# Mutating a nanobody against a family I36 peptidase inhibitor

The surface covered by the binder is a patch of β-strands and neighbouring loops on a peptidase inhibitor of family I36 from Actinoplanes campanulatus. The binder is a 122-residue nanobody. Nothing here is measured: all structures and outcomes come from a structure prediction model.

Target: MAAVVGVSSPAFAIHQPDPFSCSWNRTFGSGDFLWLKILQTNPSAPWTPLCFVDAGSAWDLNVRSVVGLHTGNNAGIIGSDTVLWAFPKWHDDFTNYGTVRHLTIYS

Starting nanobody: QVQLVESGGGSVQAGGSLRLSCAASGSILSFSFMGWYRQAPGKQRELVAAIAIDGYRLYADFVKGRFTISRDNAKNTVYLQMNSLKPEDTAVYYCKAVDEFGIIQSDEYSYWGQGTQVTVSS

Predicted structure:
């Protein structure tokens, strides 16, 4: 399990579940994880999920090529170089966020 | 009813500094984002800077390094410290506050101040 790197505050840190758990939650599970939609060059799989779980703030993210967001059972804040948004639960979009720098999931 | 009151605008010489303030009052006790837009004559209103309730900051490319945004969540007040001002910074500066689930780049769930004039002489 990879930890969120570069957290600069003493608050809780959100974390990324392993890729199989992420894919299972999206495909067969409830879809209650948050995931960023990462653009791929493979036309058969034009994007892949990068999941986040649990409350906390991830500062200093460097997640490139984000072309969408699925929030699942999570509300919070997403920040990129161009977008700053307080997202509600159960939102799903294909918005070009570019490089995501910040993610907060509320308790 | 939400009211936003800007202050701190005025005239300065190029290279000078100004500090804008915007206090929010009314029925909403906290905002997910507060920020500043500006509009020069004949131009579209553009984002200058925004700050989230958790302290995350976003700056337009043209002002990064010269301006600093901050907020006092207890007072529902946002500040813009503007240093090294240039004549092209001349505009009406508008405060914006965004409710619980808004996006700073949209008018949805958004509230605006009346604007404060900033004039930078060469």

Residues are numbered sequentially along each chain, not by an antibody scheme. At the start, the binder's CDR3 runs beside the target strand carrying Leu84, Trp85 and Ala86, which Phe33 of CDR1 also touches. CDR2 covers target Trp59, Ile77, Gly79 and His102. Every mutation is in the binder, and each design is made from, and compared with, the running best.

Design 1. Ile104Phe, in CDR3, gives a better predicted binder and becomes the running best. Both residues pack against target Leu84 and share a backbone hydrogen bond with it, so the contacts that change lie elsewhere. Binder Gln105 gains contact with target Val83 and a hydrogen bond to the Leu84 backbone, and binder Phe33 reaches target Ile77. Binder Ala52 loses Leu84, and binder Phe101 loses a backbone hydrogen bond to target Trp85. The ring may seat CDR3 more favorably along the strand.

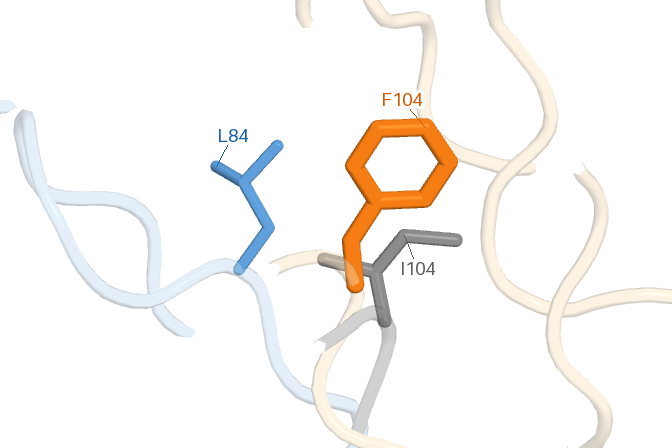
Ile104Phe beside target Leu84, with the old side chain gray, the new one orange and target residues blue. Throughout, dashed lines are the polar contacts of just the one model drawn; the text goes by what most predictions agree on, which may be fewer bonds.

Design 2. Gln105Leu, also in CDR3, is expected to reduce affinity sharply. Glutamine hydrogen-bonds to the backbone of target Thr82 and Leu84 and packs against Thr82 and Val83, whereas leucine keeps only the Thr82 packing. A hydrocarbon side chain cannot satisfy backbone polar groups, which probably explains the loss.

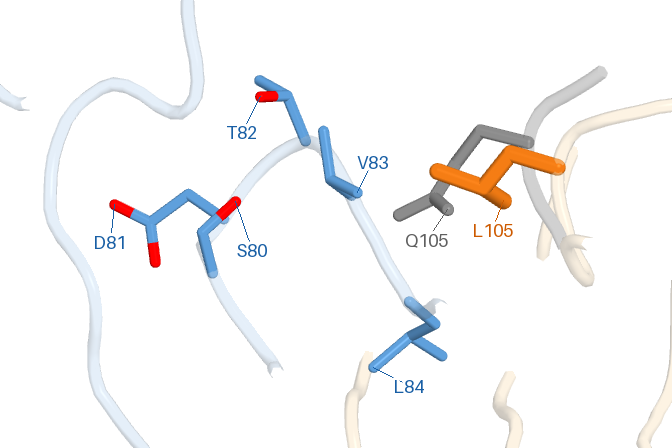
Gln105Leu with the target stretch from Ser80 to Leu84.

Design 3. Together, Tyr56Leu in CDR2 and Gln105Trp in CDR3 are predicted to be very damaging. The model finds no reliable placement for the binder, so new contacts cannot be read. The pair removes a ring lying against target Trp59, Gly79, Leu84 and His102, as well as the amide that bonds to the target backbone. Either loss could be responsible.

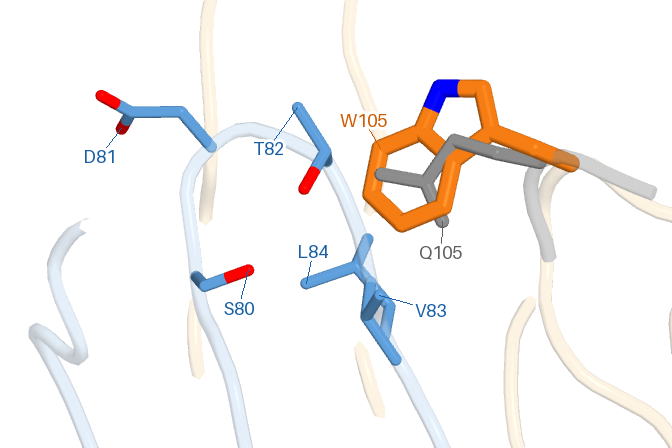
Gln105Trp, overlaid on the earlier pose, with target Ser80 to Leu84.

Design 4. With Ala50Leu and Leu58Ala, both in CDR2, the nanobody is predicted to bind far more weakly. Ala50 only grazes target Leu84, while Leu58 packs against it. Shifting bulk between them might crowd one spot and leave a gap at the other, but the resulting complex is too uncertain to tell.

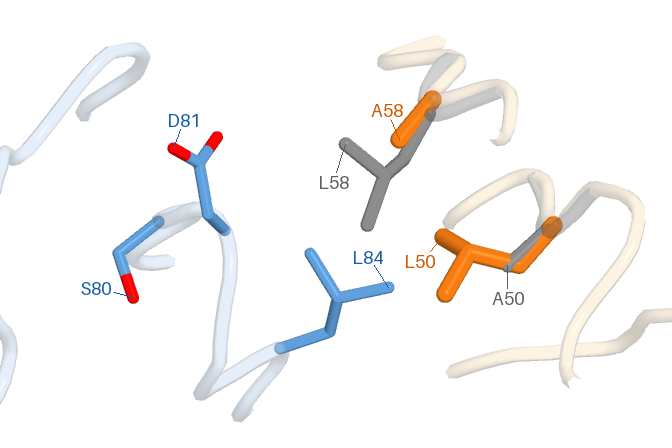
Ala50Leu and Leu58Ala, overlaid on the earlier pose, near target Ser80, Asp81 and Leu84.

Design 5. Tyr56Thr makes a much poorer predicted binder, with no dependable binding geometry. Threonine retains a hydroxyl but is short and branched, and it probably cannot span the surface from target Trp59 to His102 as the tyrosine ring does.

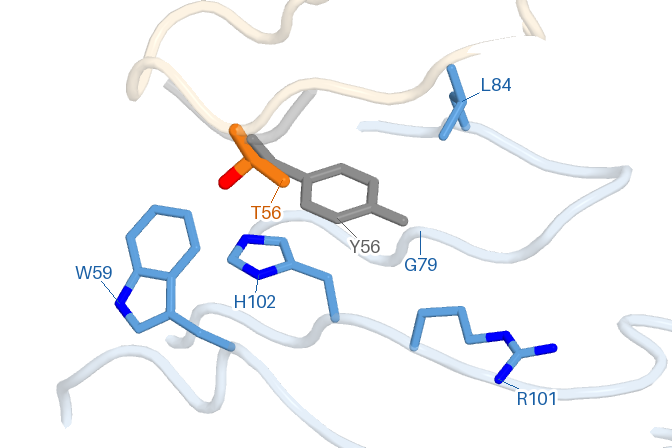
Tyr56Thr, overlaid on the earlier pose, among target Trp59, Gly79, Leu84, Arg101 and His102.

Design 6. Gly55Met, in CDR2, is predicted to be tolerated, without a clear gain, and is not carried forward. Glycine and methionine both merely brush target Trp59. The added hydrophobic side chain seems to find little to pack against.

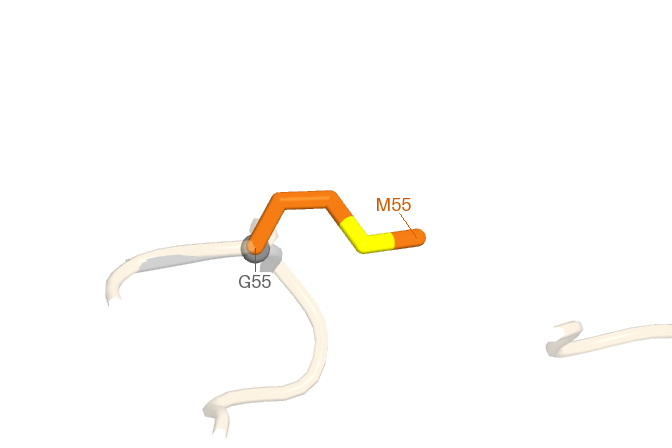
Gly55Met, with no target residue close enough to be drawn.

Design 7. A large drop in affinity is expected from Tyr56His. The model again cannot place the binder with confidence. Histidine is aromatic, but its ring is smaller and more polar than tyrosine's, and may cover target Trp59 and Gly79 poorly.

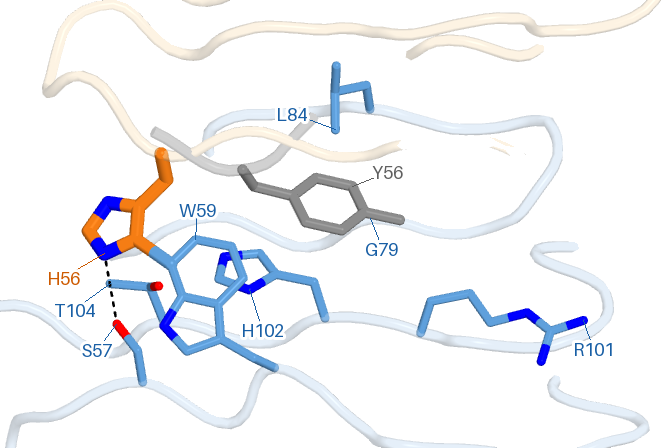
Tyr56His with nearby target residues including Trp59, Gly79, Arg101 and His102.

Design 8. The CDR2 pair Ala52Trp and Asp54Ser is predicted to be severely damaging. In the running best, both positions pack against target Ile77, and Asp54 hydrogen-bonds to target His102 and Thr104. The variant has no convincing pose. Tryptophan may be too large for the alanine's space and serine too short for both bonds, but their effects cannot be separated.

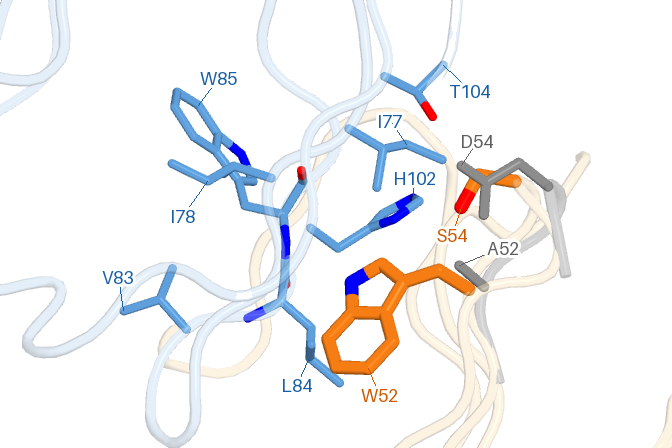
Ala52Trp and Asp54Ser, overlaid on the earlier pose, near target Ile77, Leu84, His102 and Thr104.

Design 9. Phe33Leu, in CDR1, is expected to enhance affinity greatly and becomes the running best. Leucine keeps contact with target Leu84 and Trp85 and exchanges Ile77 for Ala86. Binder Ala52 regains Leu84 and binder Phe101 gains target Ala75 and Ala86, although binder Leu58 loses Leu84. A smaller residue here plausibly lets the surrounding loops settle onto the target.

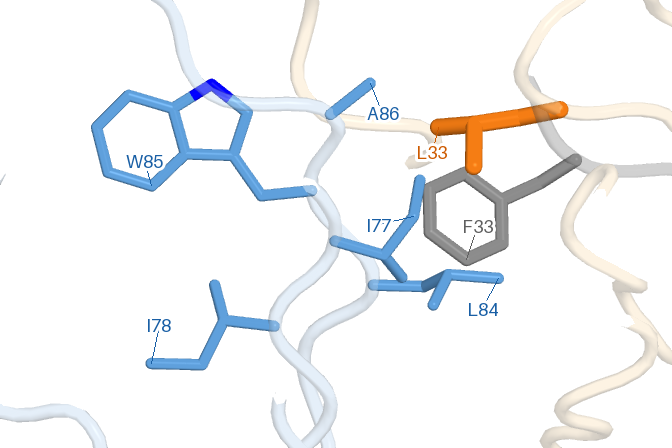
Phe33Leu against target Ile77, Leu84, Trp85 and Ala86.

Design 10. Leu33Tyr yields a far poorer predicted binder. Leucine's fit against target Leu84, Trp85 and Ala86 gives way to a complex the model cannot resolve. Tyrosine restores the bulk of phenylalanine and adds a hydroxyl, supporting the idea that space here is limited.

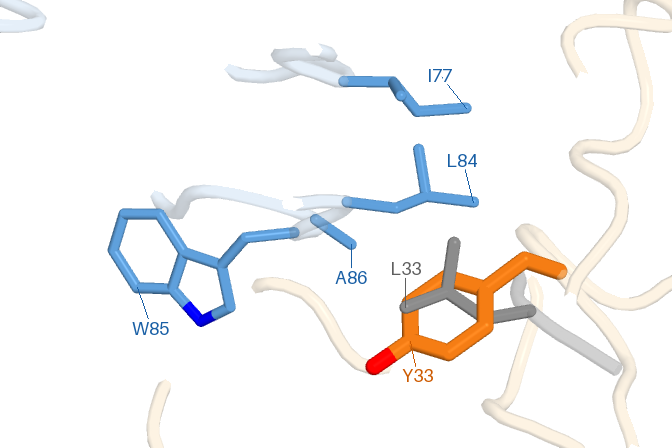
Leu33Tyr beside target Ile77, Leu84, Trp85 and Ala86.

Design 11. Gly55Arg leaves predicted affinity essentially unchanged, and the running best stays. Like glycine, arginine makes only glancing contact with target Trp59. Its charge apparently finds no partner, as one would expect at the rim of an interface.

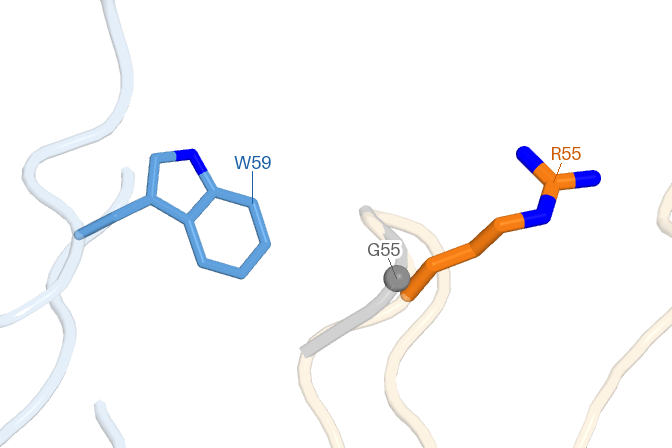
Gly55Arg near target Trp59.

Design 12. The nanobody carrying Leu33Ser in CDR1 and Ile103Lys in CDR3 is predicted to bind more tightly, and it becomes the running best. Lysine preserves isoleucine's packing on target Trp85 and adds a salt bridge to Asp93 and a hydrogen bond to Thr95. That suits a side chain with a hydrocarbon stem and a charged tip. Serine keeps Leu84 but gives up Trp85 and Ala86. Meanwhile, binder Asp54 gains packing on target His102, and binder Tyr56 trades Leu84 for target Arg101 and a hydrogen bond to the Ser80 backbone. The lysine contacts offer an attractive explanation, but neither mutation is tested alone.

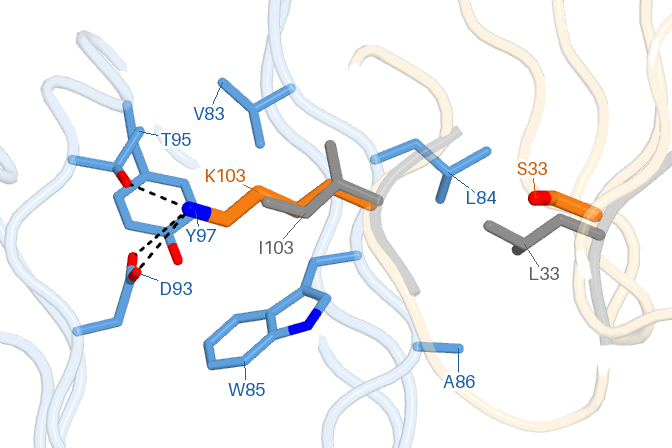
Leu33Ser and Ile103Lys with target residues including Leu84, Trp85, Asp93 and Thr95.

Design 13. Combining Asp54Ser with Phe104Leu is expected to reduce affinity substantially. Serine keeps the hydrogen bond to target His102 but only packs on target Thr104, and loses the packing on Ile77 and His102. Leucine keeps the backbone bond to target Leu84 and packs against it. Binder Lys103 also loses its links to target Asp93 and Thr95. The polar losses probably matter, though neither mutation can be blamed alone.

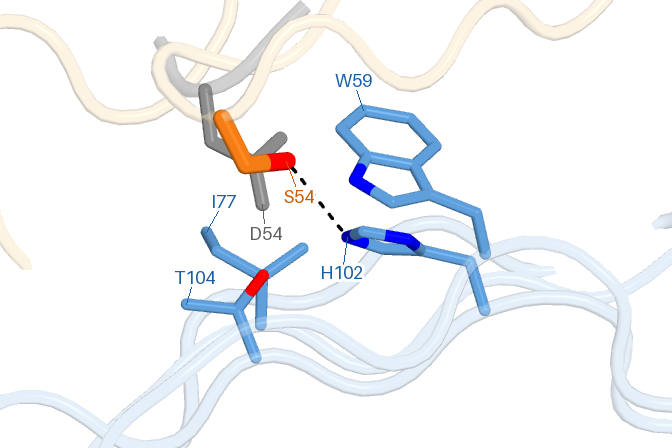
Asp54Ser among target Trp59, Ile77, His102 and Thr104.

Design 14. Leu58Phe is predicted to be highly damaging. Leucine rests on target Asp81, Thr82 and Val83, whereas phenylalanine meets target Phe20 in a shifted pose. Binder Asp54 loses its packing on His102, and binder Tyr56 loses Ser80 and Arg101. The ring seems unable to take leucine's place without moving the binder.

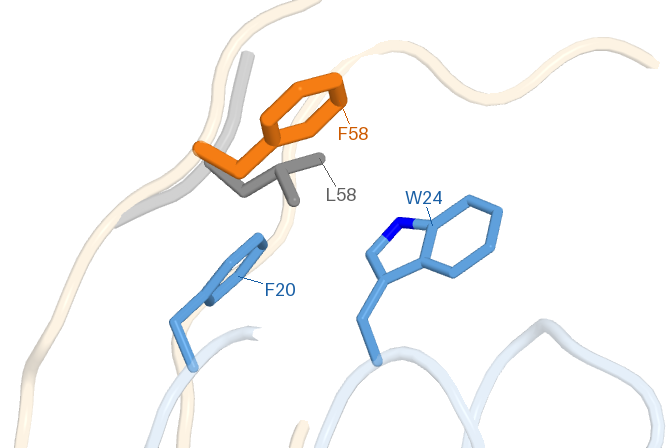
Leu58Phe near target Phe20 and Trp24, with the old binder overlaid on the new pose.

Design 15. Much weaker binding is predicted for Tyr56Arg with Leu58Ile. No trustworthy arrangement of the complex emerges. Arginine would replace a flat ring with a positive charge near target Arg101, and isoleucine would alter the shape presented to target Asp81, Thr82 and Val83. Either could contribute.

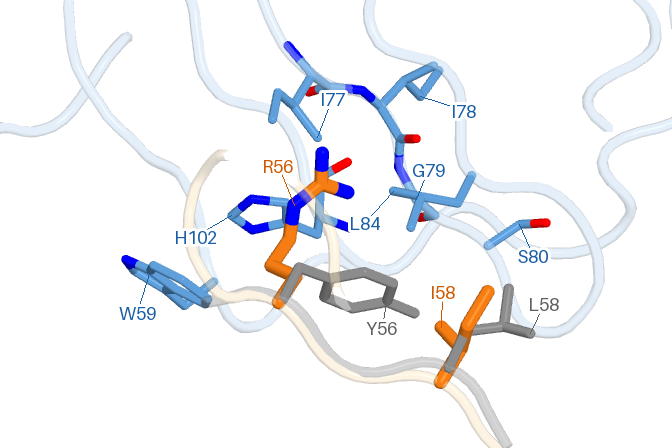
Tyr56Arg and Leu58Ile, overlaid on the earlier pose, near target Trp59, Gly79, Ser80 and His102.

Design 16. Gly55Asp with Tyr56Phe is predicted to be tolerated, but brings no clear gain and is not kept. Aspartate, like glycine, scarcely meets target Trp59. Phenylalanine still packs on target Trp59, Gly79 and His102, while losing Arg101 and the Ser80 hydrogen bond. Alongside the threonine and histidine results, this suggests that the six-membered ring matters more than the hydroxyl.

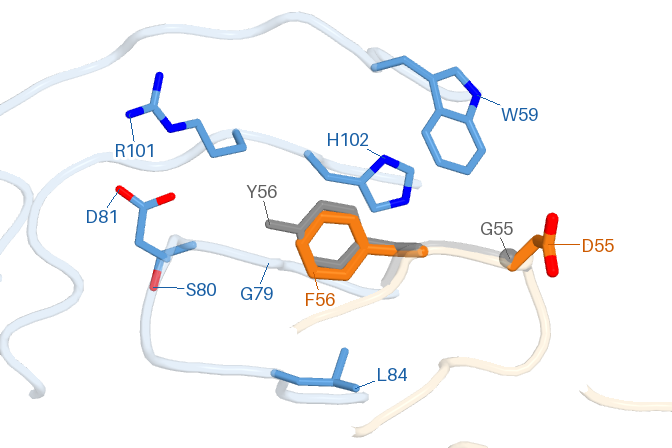
Gly55Asp and Tyr56Phe with target residues including Trp59, Gly79, Ser80 and His102.

Design 17. Asp54Arg produces a considerably poorer predicted binder. Arginine packs on target Thr104 but loses aspartate's hydrogen bonds to His102 and Thr104 and its packing on Ile77 and His102. Binder Lys103 again parts from target Asp93 and Thr95. A long, positive hydrogen-bond donor appears ill suited to a site that accommodates a short acceptor.

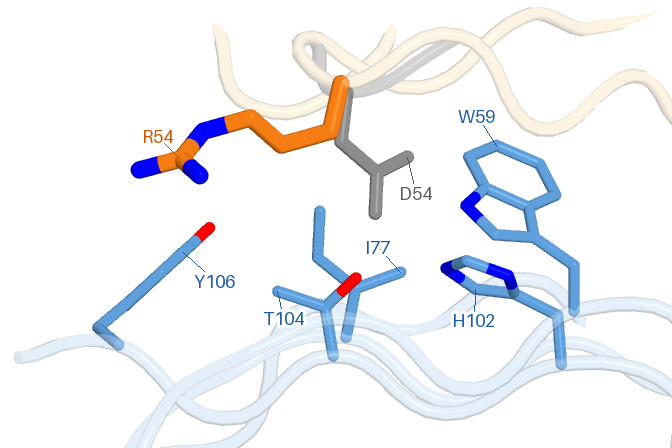
Asp54Arg among target Trp59, Ile77, His102, Thr104 and Tyr106.

Design 18. Ile53Leu, in CDR2, is expected to reduce affinity markedly. Isoleucine lightly touches target Ile77 and Tyr106, and leucine only Ile77, which hardly explains so large an effect. Further away, binder Phe101 loses target Ala75 and binder Gly102 loses its backbone bond to target Ala86. In return, binder Tyr56 gains Leu84 and Phe101 gains a backbone bond to Trp85. Isoleucine's branching may help position the loops.

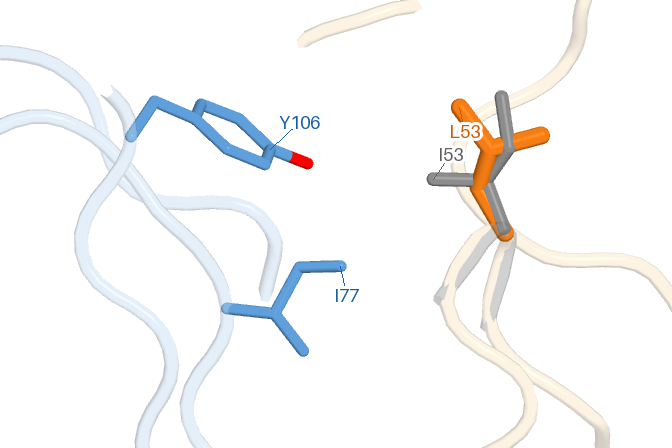
Ile53Leu beside target Ile77 and Tyr106.

The best overall is design 12, which differs from the start by Phe33Ser, Ile103Lys and Ile104Phe. It is a far better predicted binder than the starting nanobody, and its interface is modelled with confidence.

Final nanobody: QVQLVESGGGSVQAGGSLRLSCAASGSILSFSSMGWYRQAPGKQRELVAAIAIDGYRLYADFVKGRFTISRDNAKNTVYLQMNSLKPEDTAVYYCKAVDEFGKFQSDEYSYWGQGTQVTVSS

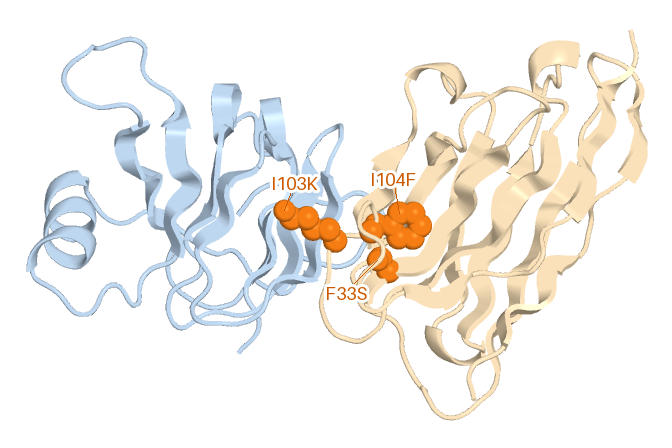
The whole final complex, with the target pale blue, the binder pale orange and side chains that differ from the start as orange spheres.

Against this target, the predictions favor a CDR3 that hydrogen-bonds along the stretch from Thr82 to Ala86, through the backbone of binder Gly102 and Phe104 and the amide of Gln105. Binder Phe101 covers target Ala75 and Ala86 to Pro88, and phenylalanine is preferred to isoleucine at binder position 104. Lysine at 103 can lie on target Trp85 and reach Asp93 and Thr95. At binder position 33, leucine is favored over aromatic rings, and serine works at least alongside Lys103.

In CDR2, the predictions favor aspartate at 54 for target His102 and Thr104, a tyrosine or phenylalanine ring at 56 for target Trp59 and Gly79, isoleucine at 53 and leucine at 58. Position 55 accepts varied side chains without benefit. The changes to avoid are aromatic bulk at 33 or 58, arginine at 54, a small or polar replacement for the ring at 56, and a hydrophobic residue in place of Gln105.